User: The target is a DUF3251 domain-containing protein from Erwinia: MDRELSQLTLQATALELQGRLNQNSLNGAWLIPAARTPVVLQSQAGVVRLWLSPLTRQDAGSGALLYLSSAGSAQLTALSGQLEWGSLDDSSGRPLTAESRSETFQVVPALPPRSEATVQLHLRGFPPGKIGYVRVHGRVLNGHLSSAP

The starting design is a 72-residue minibinder: QKKRKKEKLIEKLEKLYFRLVKLIDENMRAKKKGDDDDDDDEEYEEYFEEYRRYIKELLRLLEKLIERLEDD

The two are predicted to dock like this:
Amino acid sequence: MDRELSQLTLQATALELQGRLNQNSLNGAWLIPAARTPVVLQSQAGVVRLWLSPLTRQDAGSGALLYLSSAGSAQLTALSGQLEWGSLDDSSGRPLTAESRSETFQVVPALPPRSEATVQLHLRGFPPGKIGYVRVHGRVLNGHLSSAP
Amino acid sequence: QKKRKKEKLIEKLEKLYFRLVKLIDENMRAKKKGDDDDDDDEEYEEYFEEYRRYIKELLRLLEKLIERLEDD
């Protein structure tokens, strides 16, 4: 019971934070691993649903899969962007973006309509317990990225 | 001692329940903002519905945990 309560409490807190970050940002999509729900990334070519696999420990940090799917009729070609990852501040619960790491990523092949793609992430410098957020931001296909709760 | 601990757990689960209900309410308000005009609205509606279904599953889990504690 105590373990179940702790896990649900963590998940609720993560869902609340993920919602707030994605509600008020034009700078991409925020994924809080503990929320375990997808987010949406708006583009000029359509809406992309993003979600993150469980984090795994790797020698230099963490591994994860980023799933991307398009439910719309548009194909997303040459999809790329910037992936950022970092910790949450212990007292405020806010992202510590000044101490984060970032890397470019690409979806290969292109994301056809009504399809799913997977990107293998290598989140260096942060073990799973230290990754409080993953953010997909920057421009994709020279367009704008936006987020929804 | 056992009874007091059980009552505290139920209180915490009930507080968590209300936090999740608030997330559904916030999701419904976000959906309303997006309803105006746009070809993308159907994709957004599917996302908002998926999100609400997920939260409702968590609420059902919480209800079951509370029932389990009250039956002990």
């Amino acid at each position: 019971m105590d373990r179940e309560l702790s896990q649900l409490t963590l998940q609720a807190t993560a869902l609340e934070l993920q919602g707030r970050l994605n509600q008020n940002s034009l700078n991409g999509a925020w994924l809080i691993p503990a929320a375990r729900t997808p987010v949406v990334l708006q583009s000029q070519a359509g809406v992309v649903r993003l979600w993150l696999s469980p984090l795994t420990r790797q020698d230099a940090g963490s591994g994860a899969l980023l799933y991307l799917s398009s439910a719309g009729s548009a194909q997303l070609t040459a999809l790329s962007g910037q992936l950022e990852w970092g910790s949450l501040d212990d007292s405020s619960g806010r992202p510590l973006t000044a101490e984060s790491r970032s890397e470019t990523f690409q979806v290969v092949p292109a994301l056809p309509p009504r399809s799913e793609a997977t990107v293998q992430l290598h989140l260096r410098g942060f073990p799973p317990g230290k990754i409080g957020y993953v953010r997909v931001h920057g421009r994709v296909l020279n367009g704008h990225l936006s987020s929804a709760p | 001692q056992k009874k007091r601990k059980k009552e505290k757990l139920i209180e915490k689960l009930e507080k968590l329940y209300f936090r999740l209900v608030k997330l559904i309410d916030e999701n419904m308000r976000a959906k309303k903002k997006g309803d105006d005009d746009d070809d993308d609205d159907e994709e957004y509606e599917e996302y908002f519905e998926e999100y609400r279904r997920y939260i409702k599953e968590l609420l059902r889990l919480l209800e079951k945990l509370i029932e389990r504690l009250e039956d002990d």

Where do they meet?

Advisor: All structures and binding outcomes here are computed, not measured. The binder's two helices cover a helical stretch of the target, including Leu5, Leu8, Leu15 and Glu16. The second also reaches Thr37, Val39, Val40, Val47 and Arg49 on the target's neighboring loop and strands. Each variant is compared with the reference, the best design so far.

User: What do L23I, Y51F and L65I do in the binder?

Advisor: Leu23, in the first helix, rests on target Leu15 and Glu16. In the second, Tyr51 grazes target Leu15 and Thr37, and Leu65 meets target Met1 and Glu4. The variant is predicted to weaken binding. Ile23 keeps its partners and Phe51 packs closer, but Ile65 loses Glu4, while binder Arg68 loses its Glu4 salt bridge and Leu69 leaves Met1. Branching near the backbone may unsettle this helix end.

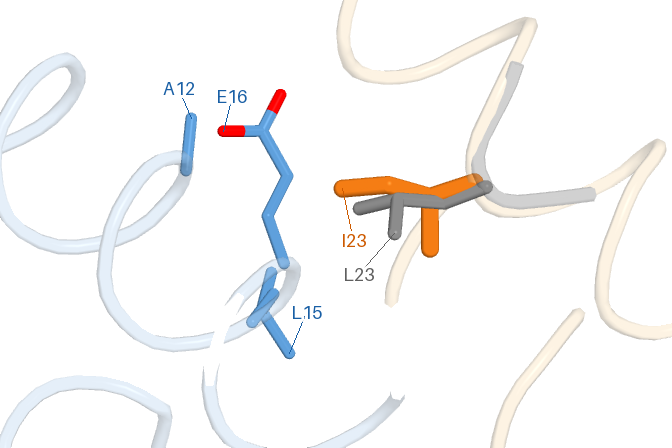
L23I beside target Ala12, Leu15 and Glu16, with the old side chain gray, the new one orange and target residues blue. The close-ups each come from a single predicted structure, whose polar contacts are dashed; the discussion ignores those that don't recur across predictions.

User: What about D40L, Y51K and L62T?

Advisor: Asp40, in the binder's loop, touches target Val47, Tyr51 grazes target Leu15 and Thr37, and Leu62 lies against target Leu8. Predicted affinity increases, making this the reference. Leu40 and Thr62 make only faint contact, but Lys51 hydrogen-bonds to the backbone of target Pro149, and binder Tyr47 and Tyr54 gain target Pro38 and Leu15, respectively. These additions may outweigh lost contacts, though no mutation can be credited alone.

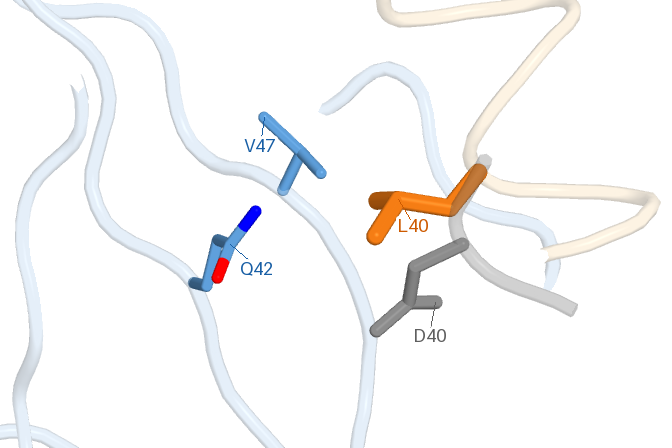
D40L beside target Gln42 and Val47.

User: And I10L, L13M and Y47M?

Advisor: Ile10 has no steady target contact, and Leu13 touches target Leu5. Tyr47 covers target Pro38, Val39 and Val40 and hydrogen-bonds to Pro149. This variant scores far below the reference. The binder shifts, with Met13 moving to target Thr9 and Met47 keeping only Val40. Binder Lys12 and Leu16 leave target Leu5 and Leu8, suggesting a poorly seated first helix.

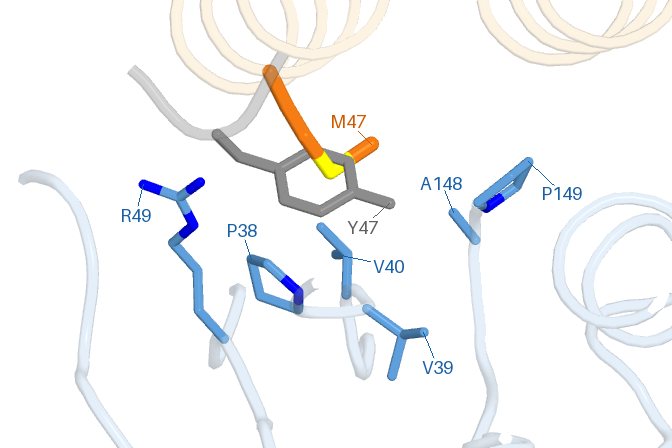
Y47M near target Pro38, Val39, Val40 and Pro149.

User: How do R19N, Y44F and Y47K fare?

Advisor: Arg19 hydrogen-bonds to target Thr13 and forms a salt bridge with Glu16. Tyr44 hydrogen-bonds to target Gln42 and touches Val40 and Ala148, while Tyr47 covers target Pro38 through Val40. The variant is far less likely to bind, by the model, and has no reliable placement. Removing polar partners while putting a charge on a nonpolar patch is a plausible cause.

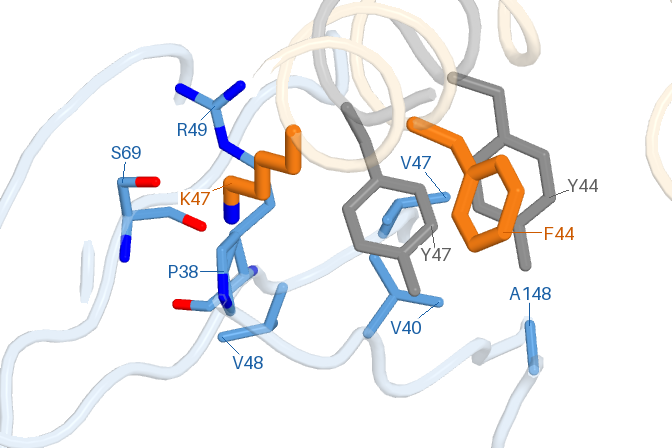
Y47K and Y44F laid onto the reference pose, near target Pro38, Val40, Val47 and Arg49.

User: What happens with E46D and T62R?

Advisor: Both sit in the second helix, where Glu46 brushes target Arg49 and Thr62 brushes target Leu8. Predicted affinity decreases sharply, and no dependable complex emerges. Those light contacts explain little, though a long, charged arginine may fit badly beside Leu8.

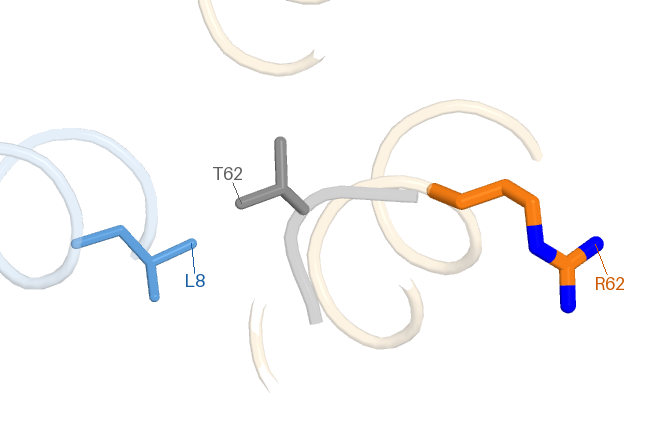
T62R laid onto the reference pose, beside target Leu8.

User: What about E50A and L65R?

Advisor: Glu50 lies against target Pro38, and Leu65 against target Met1 and Glu4. The pair is predicted to impair binding severely, leaving the binder's position uncertain. Alanine may be too short to reach Pro38, and arginine may sacrifice nonpolar packing despite the nearby acidic Glu4.

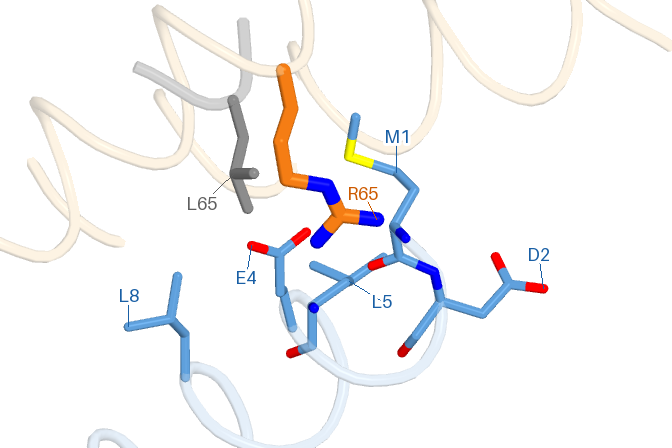
L65R overlaid on the reference pose, near target Met1, Glu4 and Leu5.

User: And K2R, I24L and Y47M?

Advisor: Lys2 and Ile24, in the first helix, lack steady target contacts. Tyr47 covers target Pro38 through Val40 and bonds to Pro149. This variant is predicted to strengthen binding and becomes the reference. Met47 gives up the hydrogen bond but covers the same patch, and binder Glu43 gains a salt bridge to target Arg49 and a hydrogen bond to the Ala71 backbone. Flexible, nonpolar methionine seems to suit the patch, so the earlier Y47M result probably depends on its accompanying mutations.

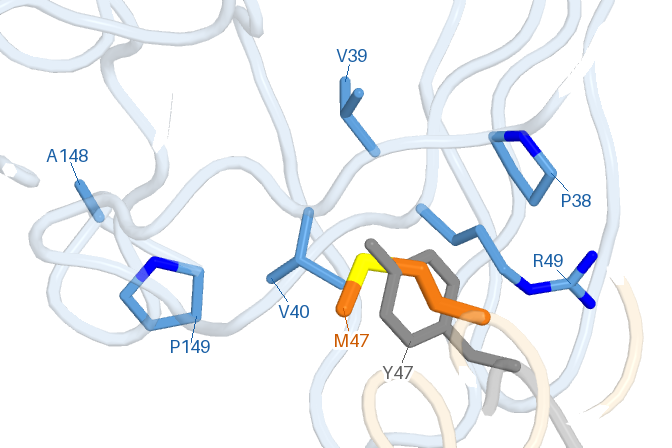
Y47M beside target Pro38, Val39, Val40 and Arg49.

User: What do L23Q and Y54Q do?

Advisor: Leu23 rests on target Leu15 and Glu16. Tyr54 hydrogen-bonds to target Gln11 and touches Leu15, Arg36 and Thr37. The variant scores far below the reference, and the model cannot place it with confidence. Both glutamines put polar amides near Leu15, possibly stripping its nonpolar cover.

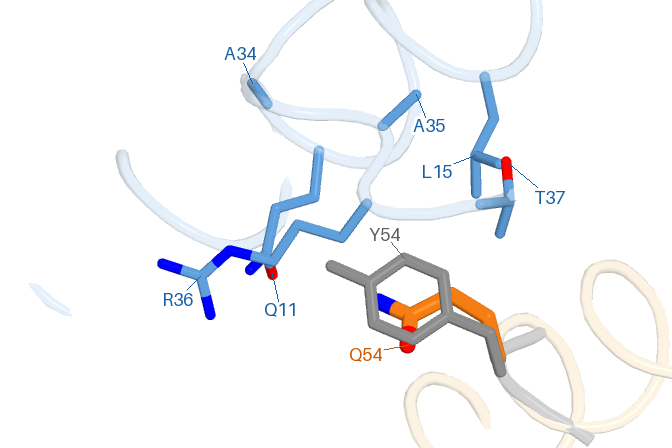
Y54Q laid onto the reference pose, near target Gln11, Leu15, Arg36 and Thr37.

User: How about E43D, K51F and L65M?

Advisor: Glu43 bonds to target Arg49 and Ala71, Lys51 now touches target Leu15 and Thr37, and Leu65 meets target Met1 and Glu4. Predicted affinity decreases. Asp43 keeps its partners, Phe51 loses Thr37, and Met65 adds target Leu5. The contacts offer no clear cause, although both variants carrying Phe51 score below their references.

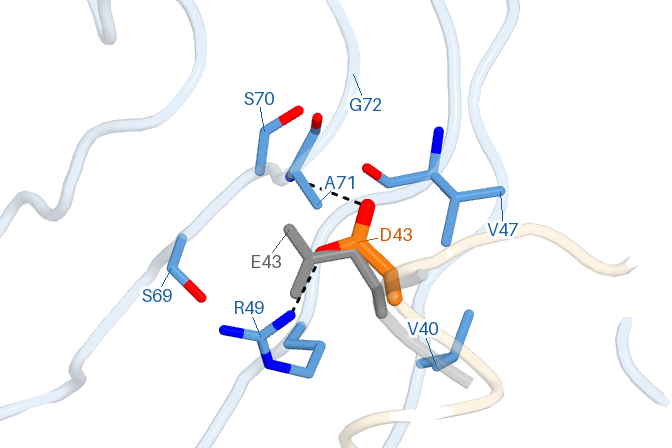
E43D among target Val47, Arg49, Ser70 and Ala71.

User: And L16G, T62W and L65W?

Advisor: Leu16 sits against target Leu8, which Thr62 grazes, and Leu65 touches target Met1 and Glu4. By the model, binding becomes much less likely, with no trustworthy arrangement. Glycine probably removes packing and destabilizes the first helix, while the bulky tryptophans may crowd the target.

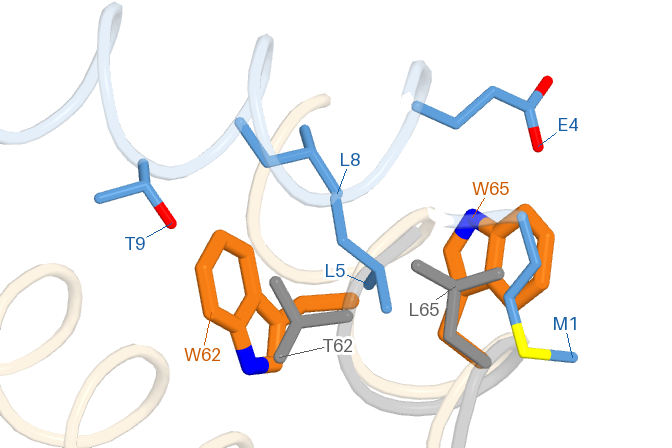
L65W and T62W near target Met1, Glu4, Leu5 and Leu8.

User: What comes of L20I and E42Q?

Advisor: Leu20 contacts target Ala12, and Glu42 just reaches target Ala71. Predicted affinity is about unchanged, so the reference stays. Gln42 remains peripheral, and Ile20 eases away from Ala12 as binder Leu23 picks it up, which may compensate.

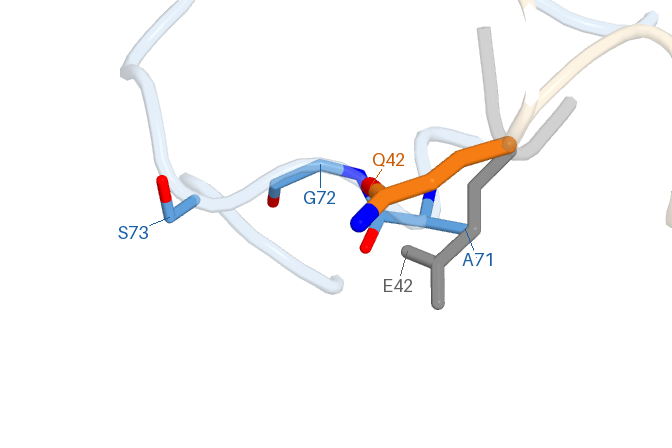
E42Q beside target Ala71, Gly72 and Ser73.

User: What about K33A and Y54T?

Advisor: Lys33, in the first helix, has no steady target contact. Tyr54 bonds to target Gln11 and lies against Leu15, Arg36 and Thr37. The pair is predicted to improve binding and is carried forward. Thr54 keeps only Thr37, binder Glu42 settles onto target Ala71, and binder Leu20 loosens from target Ala12. A smaller residue at 54 may let the helix sit better, but the contacts do not establish this, and K33A could contribute.

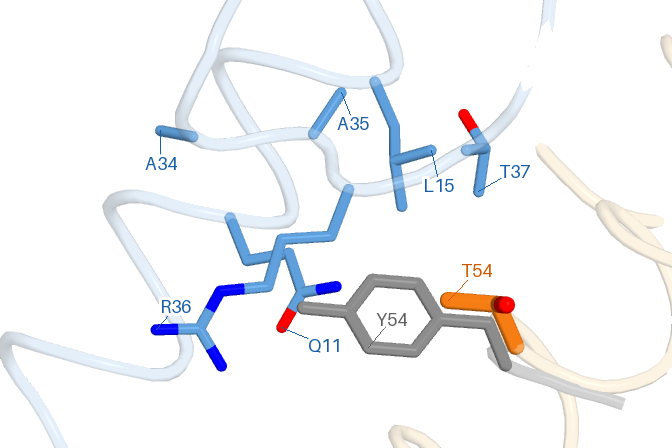
Y54T near target Gln11, Leu15, Arg36 and Thr37.

User: How do L20M and L23R fare?

Advisor: Leu20 now skims target Ala12, while Leu23 rests on target Leu15 and Glu16. Predicted affinity falls steeply, and the model finds no convincing complex. Arginine could in principle pair with Glu16, but as with L23Q, losing a nonpolar side chain over Leu15 may matter more.

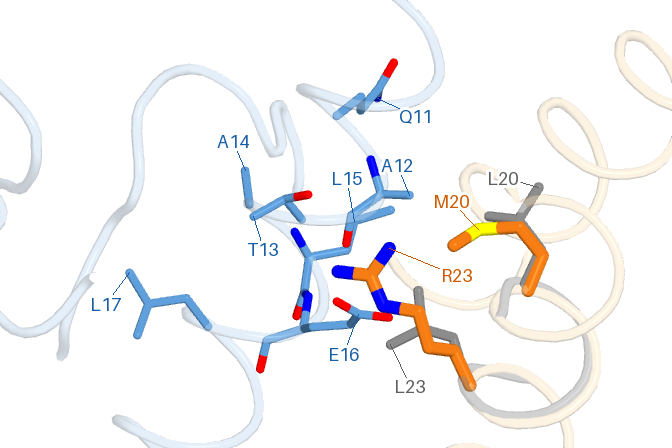
L23R and L20M overlaid on the reference pose, near target Ala12, Leu15 and Glu16.

User: And L16Y with T54S?

Advisor: Leu16 touches target Leu8 and Thr9, and Thr54 touches target Thr37. Together the mutations are predicted to weaken binding greatly. Tyr16 trades Leu8 for target Ala12, and Ser54 only skims Gln11 and Thr37. Binder Lys12, Met47 and Lys51 also lose contacts, despite gains elsewhere. The ring may be too large for its site, while serine lacks threonine's methyl group for packing.

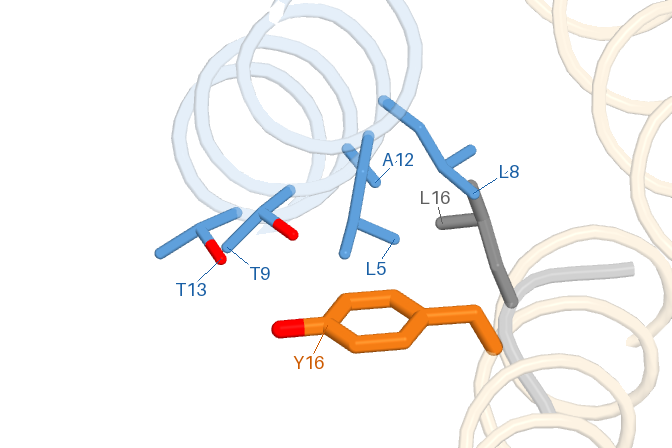
L16Y beside target Leu8, Thr9 and Ala12.

User: What do Y17R, A30M and D41M do?

Advisor: Tyr17 and Ala30, in the first helix, make no lasting target contact, and loop residue Asp41 touches target Val47. The variant scores about level with the reference and is not kept. Met41 still meets Val47, and binder Glu46 replaces Glu43 and Glu50 as the salt-bridge partner of target Arg49. The mutated positions appear tolerant, probably because they are peripheral.

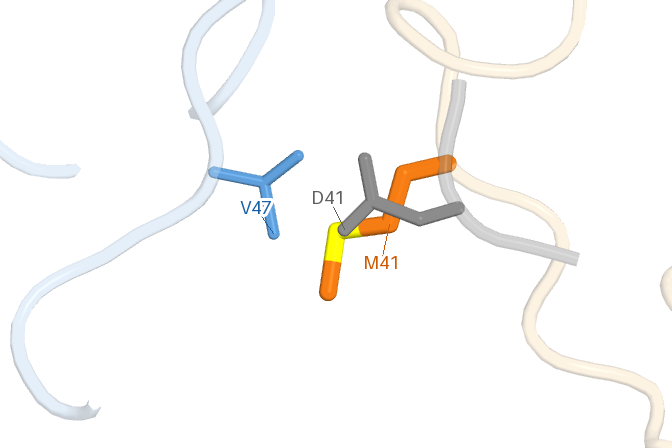
D41M beside target Val47.

User: What about L16I, E43D and E50M?

Advisor: Leu16 meets target Leu8 and Thr9. Glu43 and Glu50 both pair with target Arg49, and also contact Ala71 and Pro38, respectively. Predicted binding hardly changes, and the reference stands. Ile16 keeps its packing, Asp43 keeps its bonds, and Met50 holds Pro38 without the salt bridge. Largely preserved chemistry probably explains the tie.

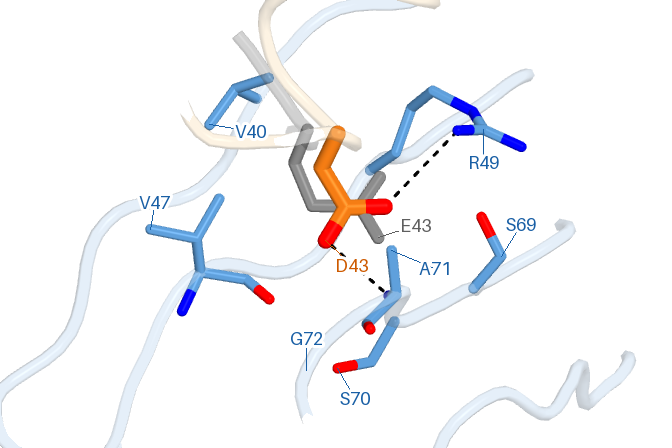
E43D near target Arg49, Ser69, Ser70 and Ala71.

User: And E42G with L61I?

Advisor: In the second helix, Glu42 touches target Ala71 and Leu61 touches target Leu8. The model finds binding about equally likely, so neither mutation is kept. Gly42 loses its contact, while Ile61 stays on Leu8, joined by binder Leu58. This suggests the side chain at 42 is dispensable.

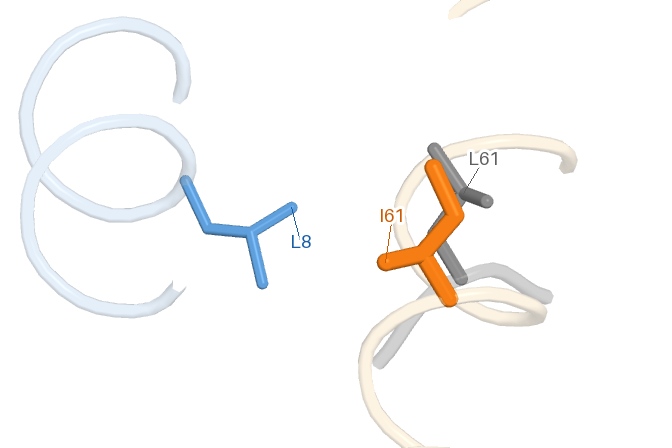
L61I beside target Leu8.

User: Which design is best overall?

Advisor: It carries K2R, I24L, K33A, D40L, Y47M, Y51K, Y54T and L62T, scores far above the start, and has a confidently predicted interface.

Its sequence is: QRKRKKEKLIEKLEKLYFRLVKLLDENMRAKKAGDDDDDLDEEYEEMFEEKRRTIKELLRLTEKLIERLEDD

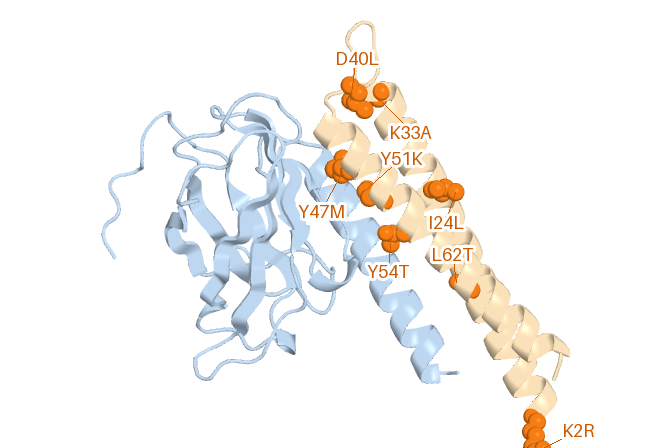
The final complex, with the target pale blue, the binder pale orange and side chains that differ from the start as orange spheres.

User: What does this target want from a binder?

Advisor: Mutations come in groups, so individual preferences are inferences. Along the target's helical stretch, the predictions favor medium-sized nonpolar side chains: binder Leu13 on target Leu5, leucine or isoleucine at 16 and 61 on Leu8, Leu23 on Leu15, and Leu65 on Met1. Binder Arg19 and Arg68 add salt bridges to target Glu16 and Glu4.

Across the strands and loops, they favor an acidic residue at 43 for target Arg49 and the Ala71 backbone, and binder Tyr44 for target Gln42. They also favor a nonpolar surface such as Met47 over target Pro38 through Val40, with binder Lys51 and Thr54 beside target Thr37.

The predictions disfavor variants with polar or charged residues at 23, glycine or tyrosine at 16, phenylalanine at 51, or arginine or tryptophan at 62 or 65. They also argue against combining lysine at 47 with the loss of the hydrogen bonds at 19 and 44.